# Binding the strands of Stage V sporulation protein G

An arginine, long and positively charged, stands on a strand among the hydrophobic and aromatic side chains of this site. It belongs to the target, Stage V sporulation protein G from Methanobrevibacter sp., and a 94-residue minibinder is modelled against it. Every structure and binding outcome here is computed, not measured.

Target sequence: MKKPEKKTESVVKSIEVTRAKQFDNGGVVFDVVINDVTIYGCRVIEYKGGDFVSFPSRKGSDDKYYNHVYVKLTDEDSKEIISQVEKKLEE

Starting binder: SKELKELMEKNKDLVSTIINALEQAPIGTNNLLLGEFKSKKEAEIIKAVADKVVEDMLKKVKDVELYAYVEMLYDKDEGIYYLFLDIIVEEKEN

Computed backbone of the complex, before any changes:
Amino acid sequence: MKKPEKKTESVVKSIEVTRAKQFDNGGVVFDVVINDVTIYGCRVIEYKGGDFVSFPSRKGSDDKYYNHVYVKLTDEDSKEIISQVEKKLEE
Amino acid sequence: SKELKELMEKNKDLVSTIINALEQAPIGTNNLLLGEFKSKKEAEIIKAVADKVVEDMLKKVKDVELYAYVEMLYDKDEGIYYLFLDIIVEEKEN
Repeated sequence: MKKPEKKTESVVKSIEVTRAKQFDNGGVVFDVVINDVTIYGCRVIEYKGGDFVSFPSRKGSDDKYYNHVYVKLTDEDSKEIISQVEKKLEE
Repeated sequence: SKELKELMEKNKDLVSTIINALEQAPIGTNNLLLGEFKSKKEAEIIKAVADKVVEDMLKKVKDVELYAYVEMLYDKDEGIYYLFLDIIVEEKEN
């Protein structure tokens, strides 16, 4: 008996990396517009040989950790963002 | 070490910030700017404190798969050292 494999749909409709900077140790900070929302201070994080998009967080006045923003990215969304970061760094 | 313990006490707000971030970080990847410094020496001292706190917390957190590290980035155009706490949290399998 066959069970259909469920596919995850992306909530991301548009991606535009607007600025990227690479530092001497190879670390990267970038800004991105996702679905017409501008997110400043994103990073590319290297973990176990892969690159991941990381969104900024903040410390509250009570010393508790809070998200600034959360966007659920598919693997394809993340790859598109990273590809645009690489292109931006070449400019 | 005794010197590192004293530095952690001197920097209690930073220590609290890192502990809270690692205990409360949502599923996914996040970053937290810990500070900006014009002095390399100051940045290195603060990074040593932050590294120790992260090391201790990675041993204690068990509800999720947690990976975290402190990275120092130097912007030579502005003369600023940045310390970032990078956090990756994954669900444990059901």

Each round mutates the binder and compares the variant with the working design, the best so far, which is initially the starting binder.

## p.Asp77Glu and p.Glu90Ala

What follows from lengthening a loop acid and trimming one on strand 3?

Result: Predicted binding is about the same, so the working design stays. Binder Glu77 only grazes target Lys21, where aspartate formed a salt bridge, and Ala90 gives up a faint contact with target Tyr47. A new bridge from binder Glu65 to target Lys48 may compensate.

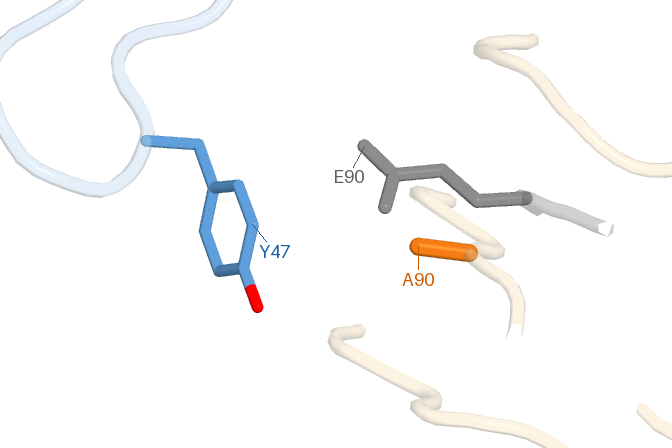
p.Glu90Ala beside target Tyr47, with the old side chain gray, the new one orange and target residues blue. Only one of the repeated predictions is pictured each time, with dashes for its possible hydrogen bonds; only those that persist from model to model count as bonds in the text.

## p.Pro26Ala

How does alanine compare with proline in the loop after helix 2?

Result: The variant is expected to bind about as well and is not kept. Proline rests against target Tyr65 and Asn67, whereas alanine just brushes Asn67, so this packing appears dispensable.

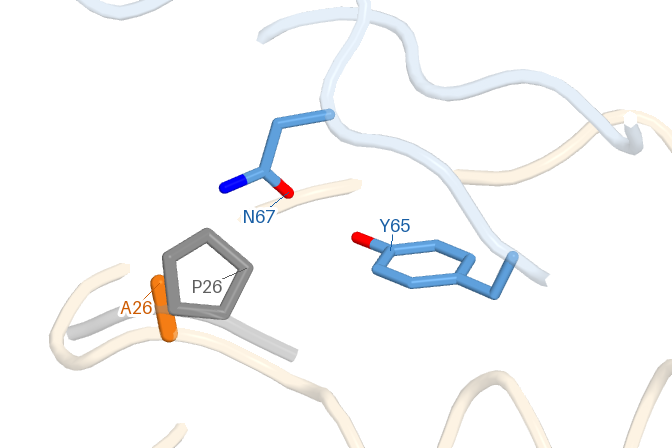
p.Pro26Ala with target Tyr65 and Asn67.

## p.Pro26Leu and p.Asp77Glu

What about leucine there, together with the longer loop acid?

Result: Again no change in binding is predicted, and neither mutation is kept. No reliable pose emerges, leaving the old contacts with target Tyr65, Asn67 and Lys21 unconfirmed and the tie unexplained.

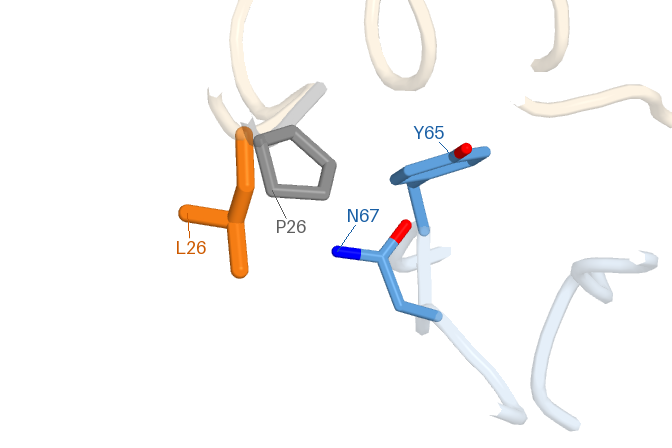
p.Pro26Leu with target Tyr65 and Asn67.

## p.Gly28Glu and p.Phe84Trp

What do an acid on strand 1 and a larger ring on strand 3 do?

Result: Expected binding stays level, and the working design stands. Unlike glycine, binder Glu28 reaches the target, hydrogen bonding to Tyr70 and pairing with Lys72. Binder Trp84 covers target Val29 and Arg43, as phenylalanine did. Extra contacts need not improve a design.

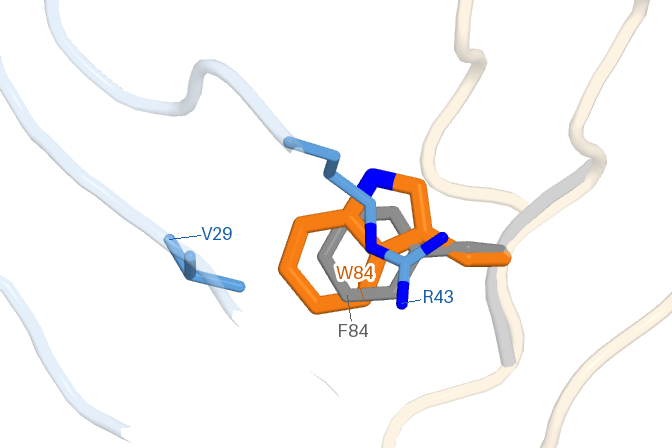
p.Phe84Trp with target Val29 and Arg43.

## p.Ser16Lys and p.Asn30His

How does the binder fare with lysine on helix 2 and histidine on strand 1?

Result: It is expected to be a much stronger binder and becomes the working design. Binder Ser16 had no stable partner, but lysine forms a salt bridge with target Asp63. Binder position 30 trades hydrogen bonds with target Ser54 and Ser57 for one with Tyr65. The new charge pair is a plausible contributor, though neither mutation is tested alone.

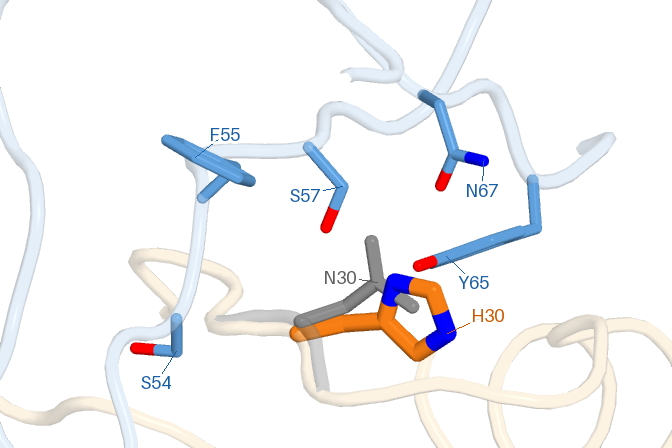
p.Asn30His with target Ser54, Ser57, Tyr65 and Asn67.

## p.Met72Gln and p.Ile88Tyr

What happens with an amide on strand 2 and an aromatic ring on strand 3?

Result: A far weaker binder is expected, and the pair is dropped. Binder Met72 lay at the fringe of target Asn25, and Ile88 sat against target Tyr47. The variant cannot be placed with confidence; crowding by tyrosine or disturbance of the binder's fold are both possible.

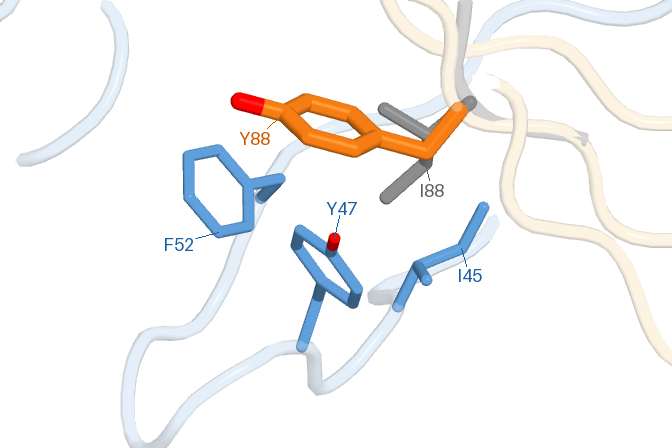
p.Ile88Tyr with target Ile45, Tyr47 and Phe52.

## p.Thr29Ser

What does removing one methyl group from strand 1 do?

Result: The variant is expected to be a stronger binder and is carried forward. Threonine touched target Ile45, Val53 and Ser54. Serine keeps the Ser54 contact and pairs its backbone with target Phe55, while binder His30 and Asn31 gain hydrogen bonds involving the backbone. In this setting, the unbranched residue may let the strands settle together.

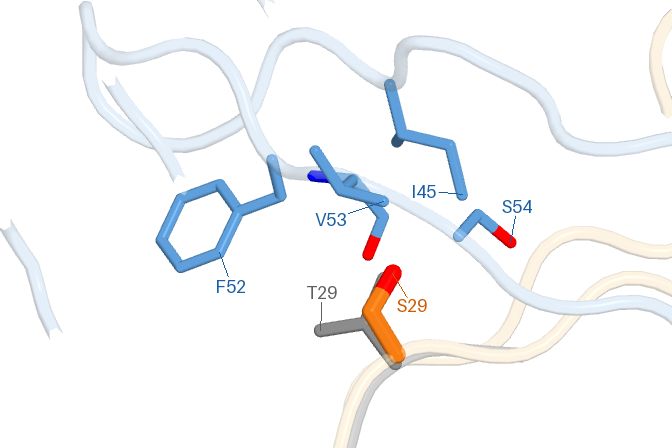
p.Thr29Ser with target Ile45, Val53 and Ser54.

## p.His30Tyr and p.Asn31Glu

How do tyrosine and glutamate serve further along strand 1?

Result: This is expected to be a much weaker binder, so both are discarded. Binder His30 bonded to target Ser54, and Asn31 lay against Arg43 within a web of hydrogen bonds to target Gly41, Ser54, Phe55 and Ser57. No dependable pose remains. Glutamate is longer and lacks the amide's hydrogen donor, which may disrupt that web.

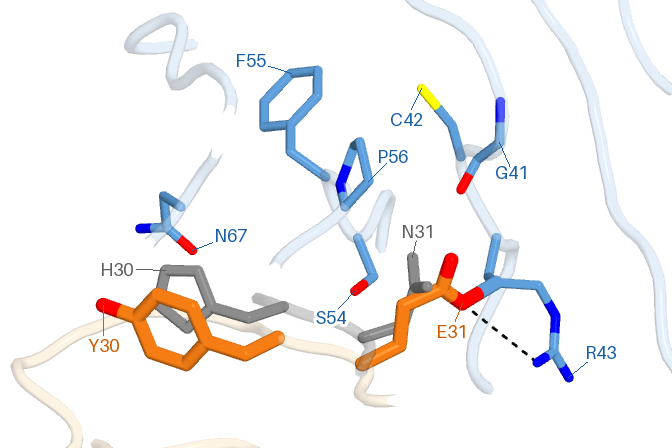
p.Asn31Glu and p.His30Tyr with target Gly41, Arg43, Ser54, Phe55 and Asn67.

## p.Thr17Trp and p.Asn31Tyr

What comes of placing large rings on helix 2 and strand 1?

Result: Far weaker binding is expected, and the working design is unchanged. Binder Thr17 leaned on target Lys59, and Asn31 held its hydrogen-bond network. With no trustworthy pose and two mutations, the cause is uncertain, although bulk at position 31 is a suspect.

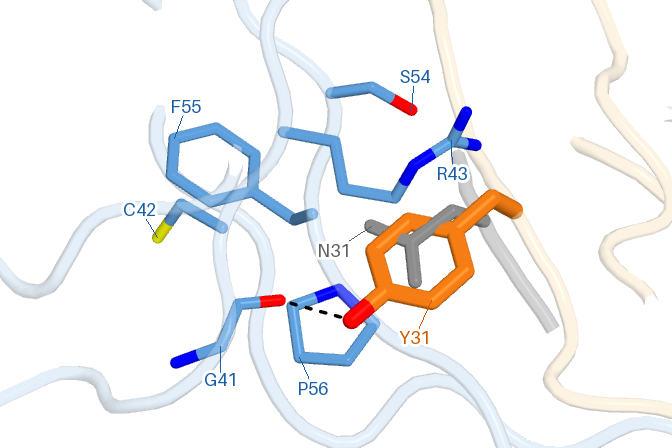
p.Asn31Tyr with target Gly41, Arg43, Ser54 and Phe55.

## p.Asn31Trp

What does tryptophan alone do at this strand 1 position?

Result: It makes what is expected to be a much weaker binder and is rejected. The ring spreads over target Gly41, Arg43 and Ser54 to Pro56, and backbone pairing survives, but side-chain hydrogen bonds to Ser54 and Phe55 vanish. Farther away, the binder loses bonds to target Asn25 and Lys21. All three replacements suggest that this spot suits a compact amide.

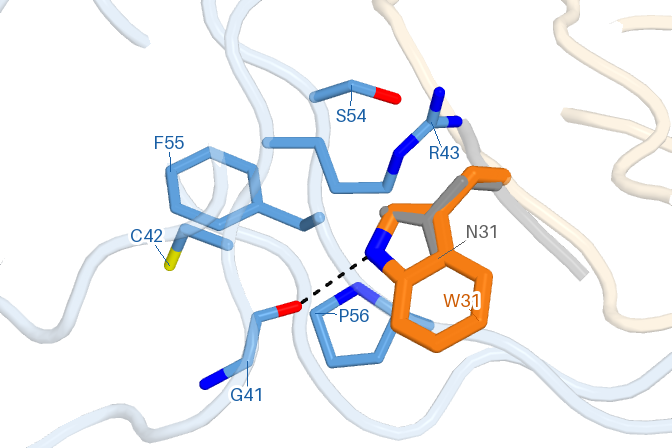
p.Asn31Trp with target Gly41, Arg43, Ser54, Phe55 and Pro56.

## p.Phe37Tyr and p.Phe84Tyr

What is the effect of adding hydroxyls to rings on strands 1 and 3?

Result: A stronger binder is expected, and both mutations join the working design. Binder position 37 makes no lasting target contact before or after. Tyr84 retains the packing on target Arg43 and also meets Val29. That may help, but tryptophan touched both earlier without benefit, so contacts do not fully explain the gain.

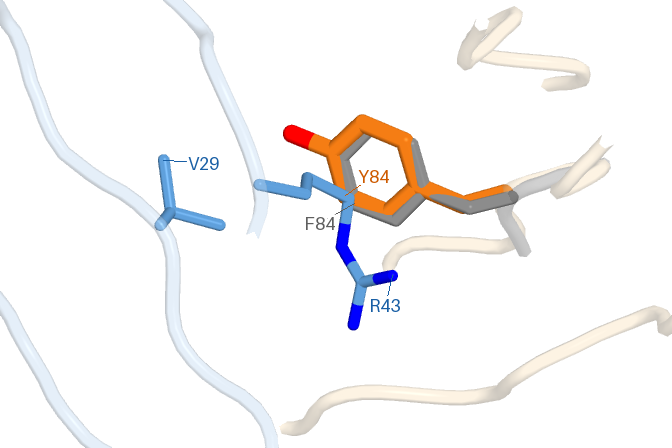
p.Phe84Tyr with target Val29 and Arg43.

## p.Leu32Ile and p.Asp86Asn

How does the design respond to isoleucine on strand 1 and a neutral amide on strand 3?

Result: It is expected to be a far weaker binder, and the pair is set aside. Binder position 32 shifts from target Arg58 to Ser57 and Tyr65. Asn86 still touches target Ile45, but offers Arg43 only a hydrogen bond in place of a salt bridge. Either the shift or the lost charge could be responsible.

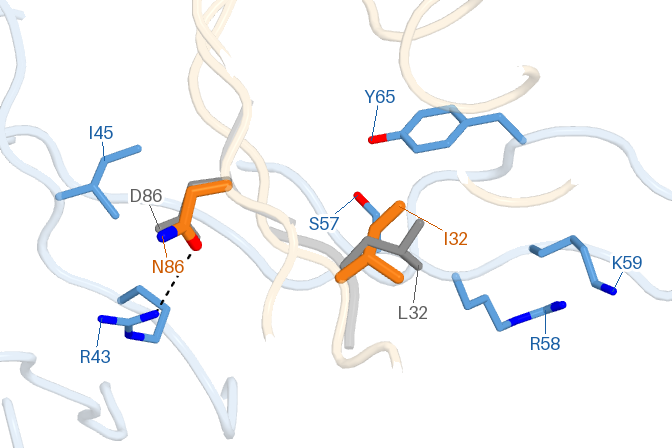
p.Leu32Ile and p.Asp86Asn with target Arg43, Ile45, Ser57, Arg58 and Tyr65.

## p.Asp75Gln and p.Asp86Gln

What if aspartates on strands 2 and 3 both become glutamine?

Result: The variant is expected to be a weaker binder and is not kept. Their salt bridges to target Lys21 and Arg43 disappear. Binder Gln75 instead lies against target Lys21 and Phe23, while Gln86 keeps Ile45 and bonds to Ser54. Even with binder Glu78 taking up Lys21, the new contacts seem a poor exchange.

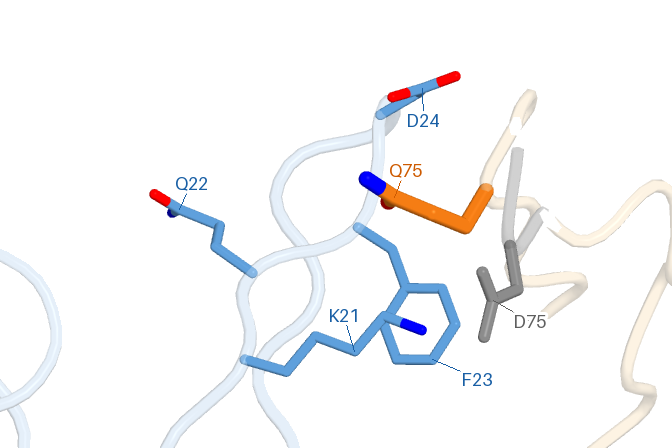
p.Asp75Gln with target Lys21 and Phe23.

## p.Glu71Asp and p.Glu90Ile

How do a shorter acid on strand 2 and a hydrophobic residue on strand 3 perform?

Result: Together they are expected to give a stronger binder, the new working design. Binder Asp71 preserves glutamate's bonds to target Asn25 and Arg43. Ile90 sits against target Tyr47, which glutamate scarcely reached, and binder Glu65 now engages Tyr47 and Lys48. Better coverage of this ring may outweigh the loss of some strand 1 hydrogen bonds.

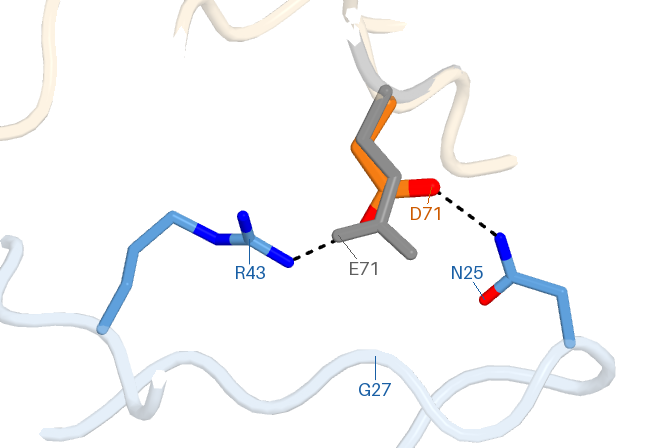
p.Glu71Asp with target Asn25 and Arg43.

## p.Leu73Arg and p.Asp86Ser

What follows from arginine on strand 2 and serine on strand 3?

Result: A much weaker binder is expected, so neither is retained. Binder Leu73 covered target Phe23, and Asp86 paired with Arg43. No convincing pose is found, but adding positive charge while removing negative charge plausibly suits this arginine-bearing face poorly.

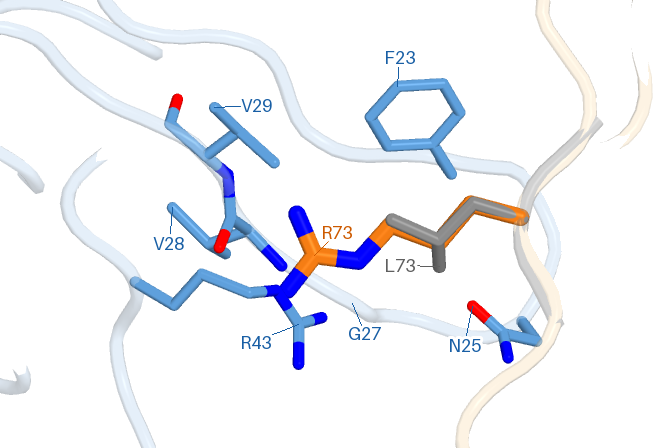
p.Leu73Arg, overlaid on the earlier design's pose, with target Phe23, Val29 and Arg43.

## p.Ala25Phe and p.His30Trp

How do aromatic residues fare in the loop after helix 2 and on strand 1?

Result: Binding is expected to be far weaker, and the working design stays. Both binder positions leave target Tyr65: Phe25 meets Ser57, while Trp30 lies on Phe55, Asn67 and Tyr70 without histidine's hydrogen bond to Asn67. Helix 2 loses its contacts with target Asp63 and Lys59, suggesting that the bulk displaces it.

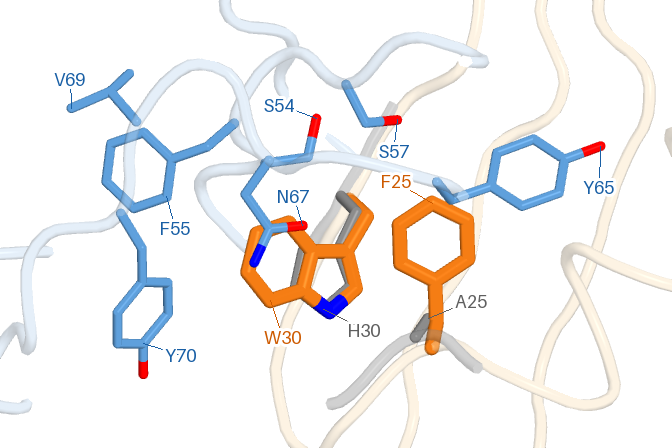
p.His30Trp and p.Ala25Phe with target Phe55, Ser57, Tyr65, Asn67 and Tyr70.

## p.Ser29Thr and p.His30Gly

What happens when threonine returns to strand 1 beside a glycine?

Result: Predicted binding is essentially unchanged, and the pair is not adopted. Binder Thr29 swaps backbone pairing with target Phe55 for a hydrogen bond to Val53. Gly30 gives up histidine's firm contacts with target Tyr65 and Asn67. Serine and histidine thus appear replaceable, at least together.

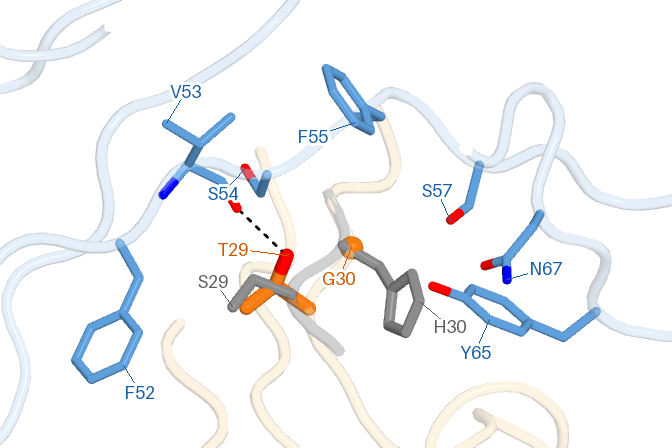
p.His30Gly and p.Ser29Thr with target Val53, Ser54, Phe55, Tyr65 and Asn67.

## p.Pro26Ser and p.Ser29Asp

What do serine in the loop and aspartate on strand 1 change?

Result: An equally strong binder is expected, roughly, so the working design remains. Binder Ser26 only skims target Asn67, where proline packed. Asp29 keeps the contacts with target Ser54 and Phe55 and adds a hydrogen bond to Tyr70. Both positions seem to allow some variety.

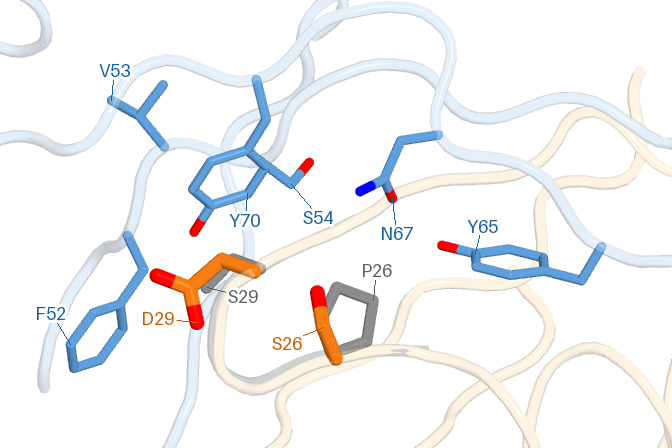
p.Ser29Asp and p.Pro26Ser with target Ser54, Asn67 and Tyr70.

## p.Glu65Asp and p.Tyr74Phe

What comes of shortening an acid and removing a hydroxyl on strand 2?

Result: The variant is expected to be a weaker binder and is dropped. Binder Glu65 bonded to target Tyr47 and Lys48, but aspartate holds neither, probably for lack of reach. Position 74 hardly meets target Phe23 with either ring, though its share in the loss is untested.

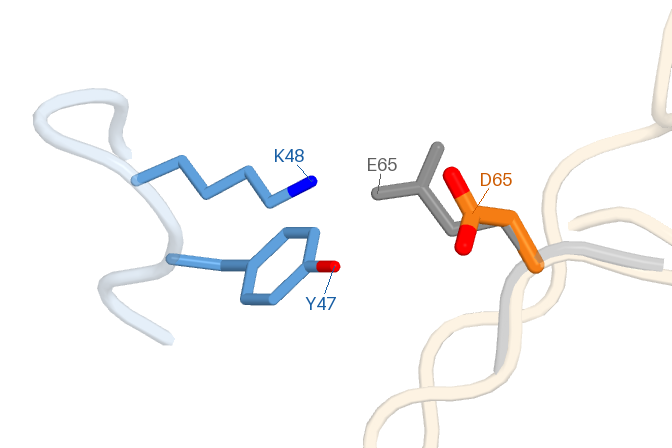
p.Glu65Asp with target Tyr47 and Lys48.

## What this target wants from a binder

The best design carries p.Ser16Lys, p.Thr29Ser, p.Asn30His, p.Phe37Tyr, p.Glu71Asp, p.Phe84Tyr and p.Glu90Ile. It is expected to be a much stronger binder than the starting design, and its interface is predicted with confidence.

Final binder: SKELKELMEKNKDLVKTIINALEQAPIGSHNLLLGEYKSKKEAEIIKAVADKVVEDMLKKVKDVELYAYVDMLYDKDEGIYYLYLDIIVIEKEN

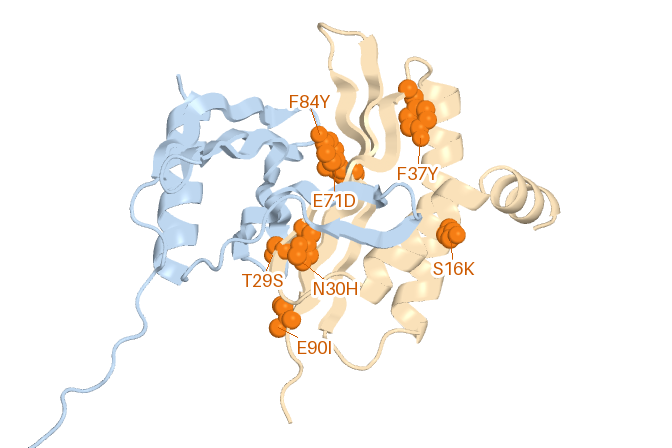
The final complex, with the target pale blue, the binder pale orange and side chains that differ from the start as orange spheres.

The predictions favor a binder strand paired with the target's backbone around Phe55 and Ser57, with Asn31 supplying side-chain hydrogen bonds and a small residue such as serine at 29. They favor complementary charges: binder Asp71 and Asp86 at target Arg43, Asp75 at Lys21, the longer Glu65 at Lys48, and Lys16 at Asp63. Hydrophobic packing completes the modelled interface, with binder Leu73 on target Phe23, Tyr84 on Val29 and Arg43, and Ile88 and Ile90 on Tyr47. Binder position 26 is permissive.

The predictions argue against replacing binder Asn31, most directly with tryptophan. Neutralizing binder Asp86, placing large rings at 25, 30 or 88, and putting arginine at 73 also look unfavorable, though each is seen only alongside another mutation.